The starting design is a 66-residue minibinder that lays two helices and a loop against its target, a Spirochaetia protein containing a putative pyridoxamine 5'-phosphate oxidase domain.

Target: MPAISGEMVQLFHGPVMVAICTVNSQKEPFFTRGWGTRAKTGESTLECFIPETLAGKPLSDLQENPLLAVNSVDATNFQGFQFKGRFLRSEKATPEEEEWLKKQRANASQVIAQFFGPSAGEGWARYIITPSIKLTMEVDEIFNQAPGAMTAEERKVL

Starting design: MTEEEEEYLEKVIKAAKRFLKKEFPFFKDKPIKLKLFKYIVERMSTGVYGLHPKEEDVEKLIKKYL

Computed backbone of the complex, before any changes:
């Protein structure tokens, strides 16, 4: 079972683009935009946050099929990882987690503005997200999502 | 790629198109650039079922939905 590395945890503190994939009982995939990812170095559990207003469909899918994929990728250089595994639980984000997300969003917006211009940064910030739902998953596989031609075996992180 | 894998990848491509149009309203009335769509599909195509399509297979299928 893969352990989440310090490099991955460090990535999560940067300006990441987060997207999750869920699949219902009829194998119909659905993508939801997330706000952030969190983990502890050496552990195999991953937390990710999605807006409560977007959570209905993904939570319904996860009740039918607990398989979950989370993509967390640095918006400035497209380096990042995909985490595949099993959904464990959802919870309303705590006030401390909401404050963390607020700081993360502000930092990401500023970095996006520096790289892609003020309009892009403002667009990032304008997406209304609060309150958030935290999803917790057990990670079974990790894939390197860096751009370039790589096979699935080359992308698999052990 | 098997017929089952291709069918699933087509579902992924349709879901990615919906995601781009709904989550990023700036693209609602504009053509989606091939490079962006390919990038999103490739990052999401491995979804929950472990599909890892070759870049050329993704590109061929994407053109049907642009």
């Amino acid at each position: 079972m893969p352990a989440i590395s310090g490099e991955m945890v460090q990535l999560f503190h940067g300006p990441v683009m987060v997207a999750i994939c869920t699949v219902n009982s009829q194998k119909e995939p659905f993508f939801t935009r997330g706000w952030g990812t969190r983990a502890k170095t050496g552990e195999s559990t991953l937390e990710c946050f999605i807006p409560e207003t977007l959570a209905g469909k993904p939570l319904s899918d996860l009740q039918e099929n607990p398989l979950l994929a989370v993509n967390s990728v640095d918006a400035t250089n497209f380096q990042g990882f995909q985490f595949k595994g099993r959904f464990l639980r959802s919870e309303k984000a705590t006030p401390e987690e909401e404050e963390w997300l607020k700081k993360q969003r502000a930092n990401a917006s500023q970095v996006i503005a520096q790289f892609f211009g003020p309009s892009a940064g403002e667009g990032w910030a304008r997406y209304i997200i609060t309150p958030s739902i935290k999803l917790t998953m057990e990670v079974d596989e990790i894939f390197n999502q860096a751009p370039g031609a790589m096979t699935a075996e080359e992308r698999k992180v052990l | 790629m098997t017929e089952e894998e291709e069918e699933y990848l087509e579902k992924v491509i349709k879901a990615a198109k919906r995601f781009l149009k709904k989550e990023f309203p700036f693209f609602k009335d504009k053509p989606i650039k091939l490079k962006l769509f390919k990038y999103i599909v490739e990052r999401m195509s491995t979804g929950v079922y472990g599909l890892h399509p070759k870049e050329e297979d993704v590109e061929k299928l994407i053109k049907k939905y642009l």

The binder's first helix runs along target P29 to R33, its second reaches target F78, Q82 and Q145, and the following loop rests near target V23 and L67. All structures and binding effects here are computed, not measured. Mutations always refer to the binder, and the starting design is the first running best.

Binder R18 lies against target F30. Is R18I bad news for predicted binding?

Result: Yes, predicted binding suffers. Isoleucine makes no lasting contact, probably because it lacks arginine's reach.

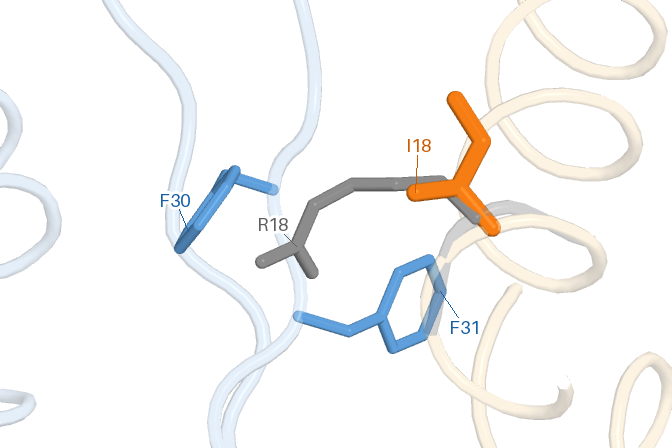
R18I beside target F30 and F31, with the old side chain gray, the new one orange and target residues blue. Here and below, any dashes link polar atoms that lie close in one sampled model; the text follows the consensus of the predictions, so the two can differ.

Binder K11 rests on target P29, while binder F27 has no consistent partner. Is K11R+F27V a good or bad idea for binding?

Result: A good idea, as predicted affinity rises, and both mutations carry forward. R11 keeps that contact and hydrogen-bonds to the backbone of target Q26 and K27, while binder V27 grazes target F116. Arginine's extra donors may help, but neither mutation is tested alone.

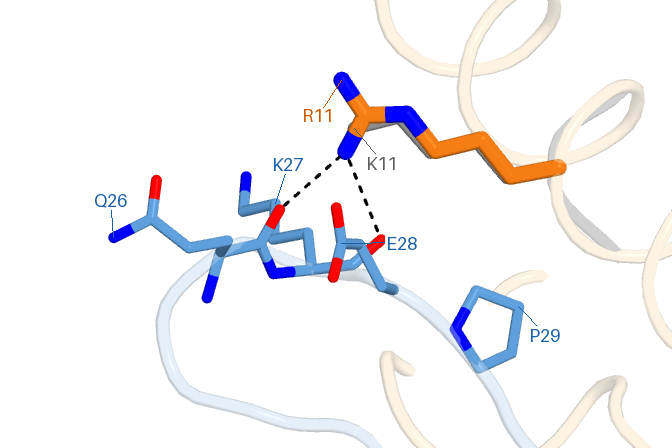
K11R with target Q26, K27, E28 and P29.

Binder E4 forms a salt bridge with target K27, and binder A15 touches target P29 and F31. Is E4A+A15V expected to enhance or reduce affinity?

Result: It is expected to reduce it sharply. The binder has no reliable modelled placement. The lost charge, crowding by valine, or both could be responsible.

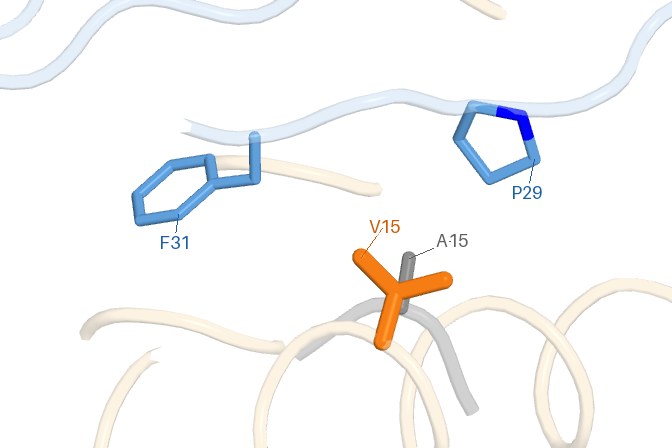
A15V with target P29 and F31.

Binder V12 contacts target P29 and F31, and binder T46 hydrogen-bonds to target K84. Can V12T+T46R out-bind the running best?

Result: No, it falls short in the prediction. T12 retains only target F31, and R46 gives up the hydrogen bonds and sits near target R155. Repulsion between the arginines may contribute, as may the more polar threonine.

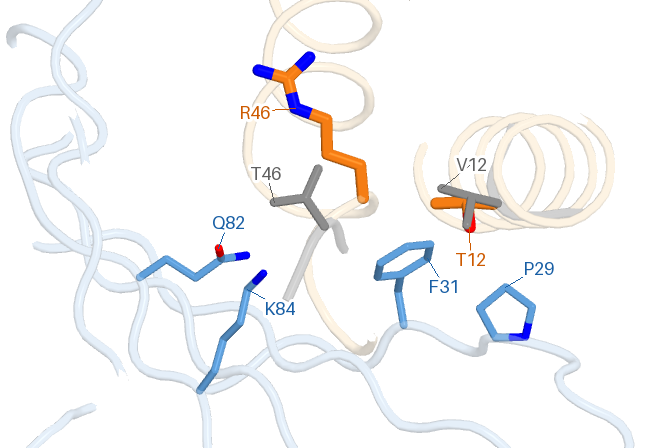
V12T+T46R with target P29, F31, Q82 and K84.

Binder R43 hydrogen-bonds to the backbone of target Q145 and A146, close to positively charged target R155. Does R43Q spell trouble for binding?

Result: Yes, modelled binding weakens. Glutamine bonds to target N71 but loses those backbone partners, which in this design seem to outweigh the nearby like charge.

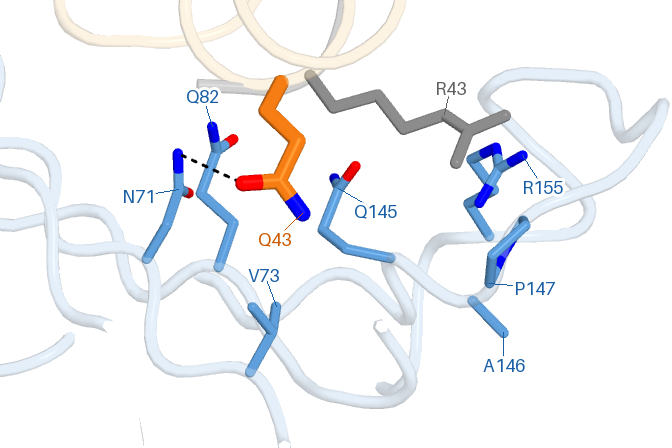
R43Q with target N71, Q82, Q145, A146 and R155.

Binder Y8 leans on target K27 and P29, and binder A15 on target P29 and F31. Is Y8W+A15P a good move or a bad one?

Result: A bad one, with a steep predicted drop and no trustworthy bound arrangement. Proline tends to disrupt helices, although the bulkier tryptophan could share the blame.

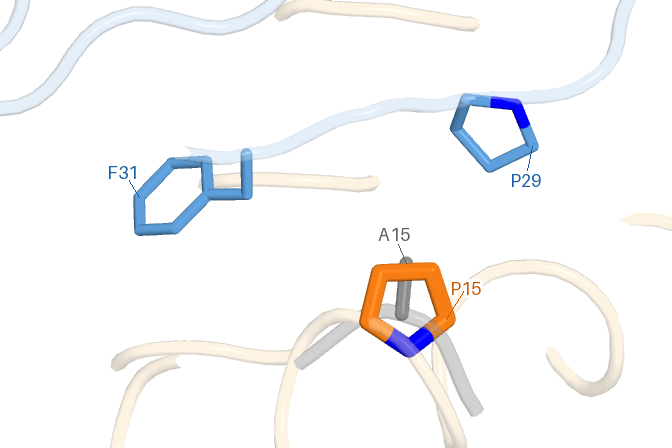
A15P with target P29 and F31.

Binder R43 still reaches the backbone of target Q145 and A146. Should R43N raise or lower expected affinity?

Result: It should lower it greatly. Asparagine touches target N71 and bonds to target Q145, but is probably too short to replace arginine's network along that loop.

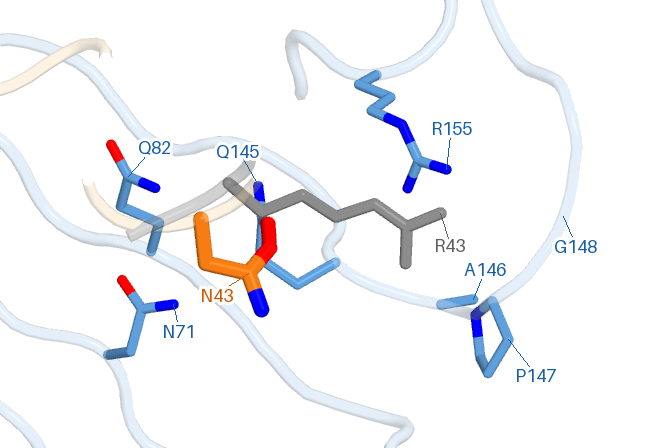
R43N with target N71, Q82, Q145 and A146.

Binder M44 sits against target A19, F31 and N71. Can M44I beat the running best?

Result: Yes, it is predicted to bind better and is kept. Isoleucine contacts target C21, P29 and F31, and its compact, branched shape may suit this nonpolar patch. Binder R43 also shifts, now touching target N71.

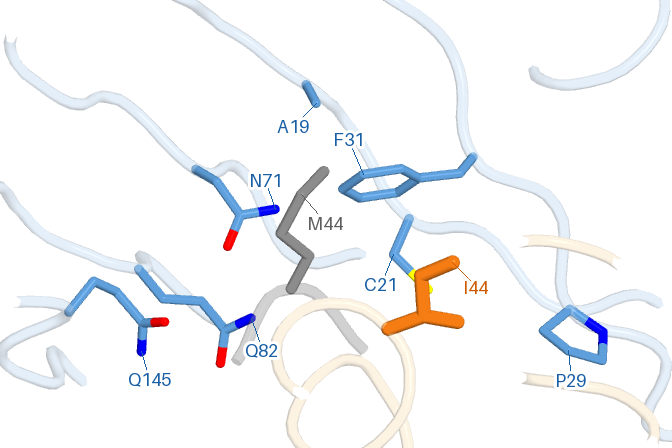
M44I with target A19, C21, P29, F31 and N71.

Binder Y8 covers target P29. Is Y8S bad news for binding?

Result: Yes, computed binding declines. Serine holds no stable contact, suggesting that the aromatic ring provides useful cover for the proline.

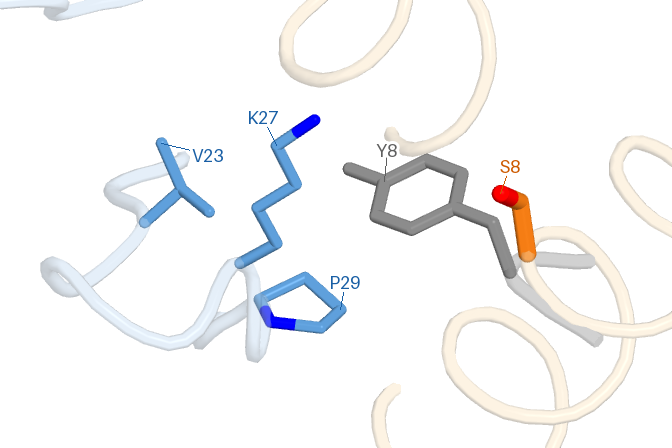
Y8S with target V23, K27 and P29.

Binder V48 nestles among target C21, T22, V23, L67 and L68. Is V48F a good idea or a bad one?

Result: A bad idea, since predicted binding plummets. Phenylalanine leaves target C21 and T22 for A69 and K84, as though the ring cannot fit where valine sits.

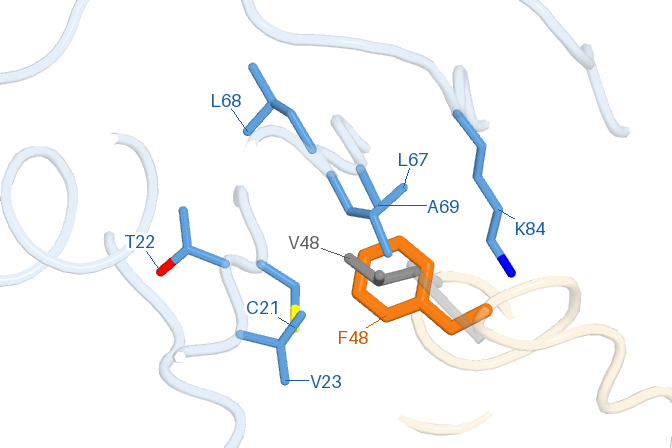
V48F with target C21, T22, V23, L67, L68, A69 and K84.

Binder Y39 touches target F78 and bonds to its backbone, while binder V48 occupies the pocket by target V23 and L67. Is Y39F+V48F expected to enhance or reduce affinity?

Result: A large reduction is expected. F39, lacking the hydroxyl, loses the bond and moves to target V73, while F48 contacts target C21, A69 and K84. V48F alone already gives a large predicted loss, so the effect of Y39F is unclear.

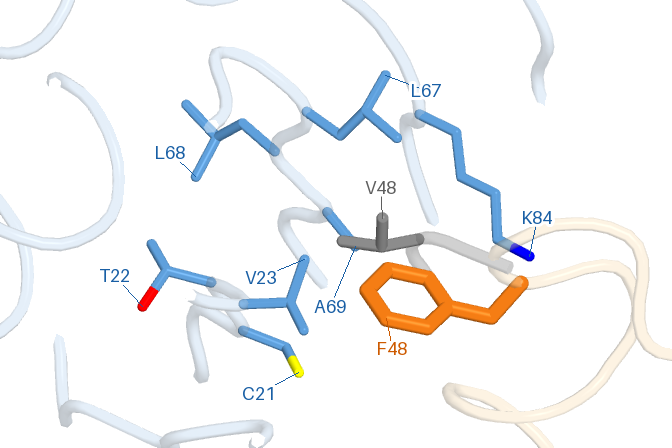
V48F with target C21, V23, L67, A69 and K84.

Binder F24 only brushes target M17. Can F24L out-bind the running best?

Result: No, the prediction is roughly a tie, and F24 stays. Leucine meets target W124, but binder F26 loses target I112 and F116, so gains and losses may cancel.

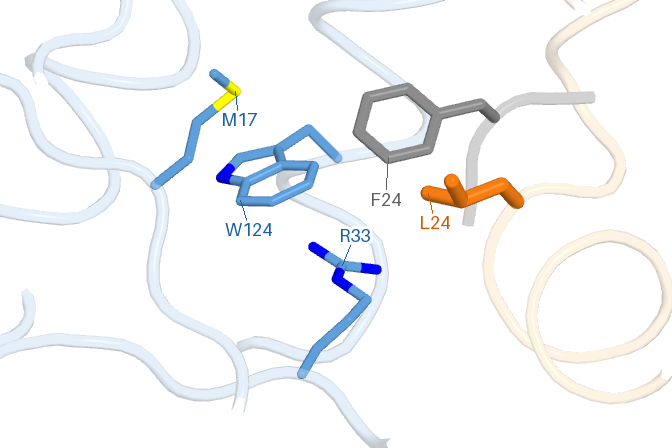
F24L with target M17, R33 and W124.

With I44 beside it, binder R43 touches target F31, N71 and Q145 and hydrogen-bonds to the last. Is R43Q bad news for binding in this setting?

Result: No, it is good news: predicted binding rises, and Q43 carries forward. Glutamine keeps target F31, N71 and a backbone bond to Q82, while binder E42 gains a salt bridge with target R155. Arginine had already lost its bonds to the target loop's backbone, so replacing it may now cost little and leave R155 freer to pair.

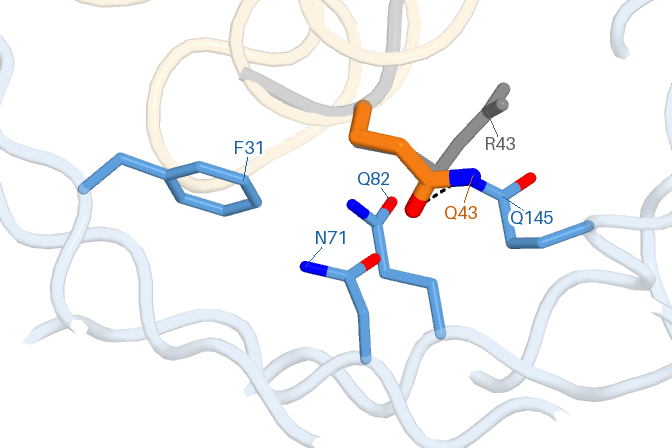
R43Q with target F31, N71, Q82 and Q145.

Binder F19 spans target A19, F31, T32 and R33. Is F19Y a good or bad idea?

Result: Neither, really. Modelled binding holds about steady, and F19 stays. Tyrosine keeps target F31 and R33, which may be enough, but its hydroxyl finds no bonding partner on the target.

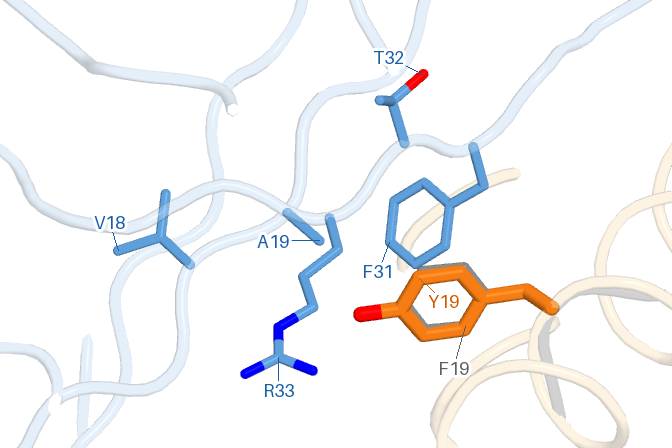
F19Y with target A19, F31, T32 and R33.

Binder V48 contacts target C21, V23, L67 and L68. Would V48A be expected to strengthen or weaken binding?

Result: It is expected to weaken it severely. Alanine reaches only target V23, probably leaving much of the pocket empty.

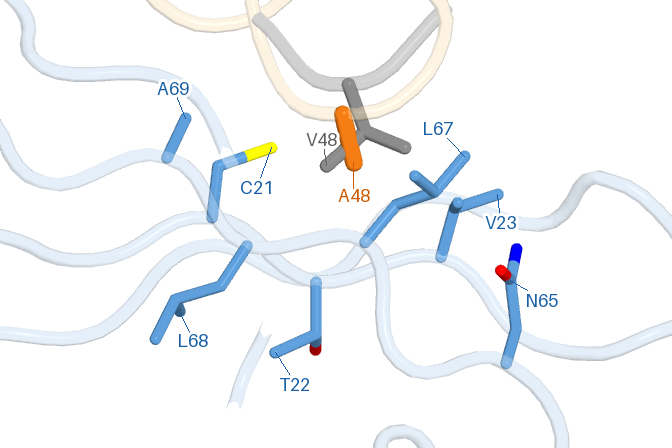
V48A with target C21, V23, L67 and L68.

Binder E23 forms salt bridges with target R33 and R126. Can E23A outdo the running best?

Result: No, it is predicted to fall far short. Alanine has only a backbone bond to target R33, and binder F26 slips off target I112 and F116. The acid likely anchors this end of the helix.

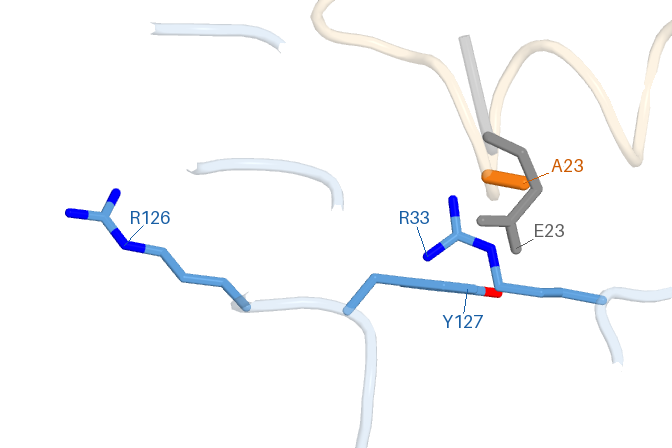
E23A with target R33, R126 and Y127.

The overall best design carries K11R+F27V+R43Q+M44I. It has a confidently modelled interface and is predicted to bind far better than the start.

Final design: MTEEEEEYLERVIKAAKRFLKKEFPFVKDKPIKLKLFKYIVEQISTGVYGLHPKEEDVEKLIKKYL

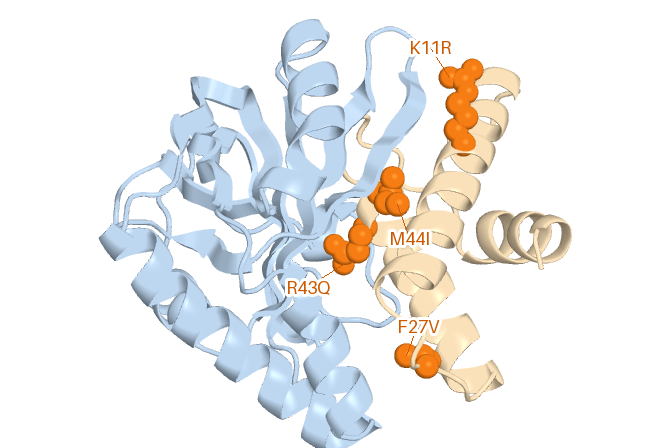
The final complex, with the target pale blue, the binder pale orange and side chains that differ from the start as orange spheres.

For this target, the predictions favor a snug nonpolar core flanked by well-placed charges. Binder position 48 wants valine's intermediate size in the pocket by target C21, V23, L67 and L68, and position 44 prefers isoleucine to methionine against target P29 and F31. Position 23 needs an acid facing target R33 and R126. Along the first helix, the predictions favor tyrosine at 8, a long side chain such as arginine at 18, and either phenylalanine or tyrosine at 19. Arginine at 11 and valine at 27 are supported only as a pair. Position 43 depends on its neighbor, favoring arginine beside M44 and glutamine beside I44.

The changes to avoid are a much larger or smaller residue at 48, loss of the charge at 23, and shortening at 8, at 18 or, at least beside M44, to asparagine at 43. Replacing binder A15 or putting arginine at 46 also looks risky, though each is seen only alongside another mutation.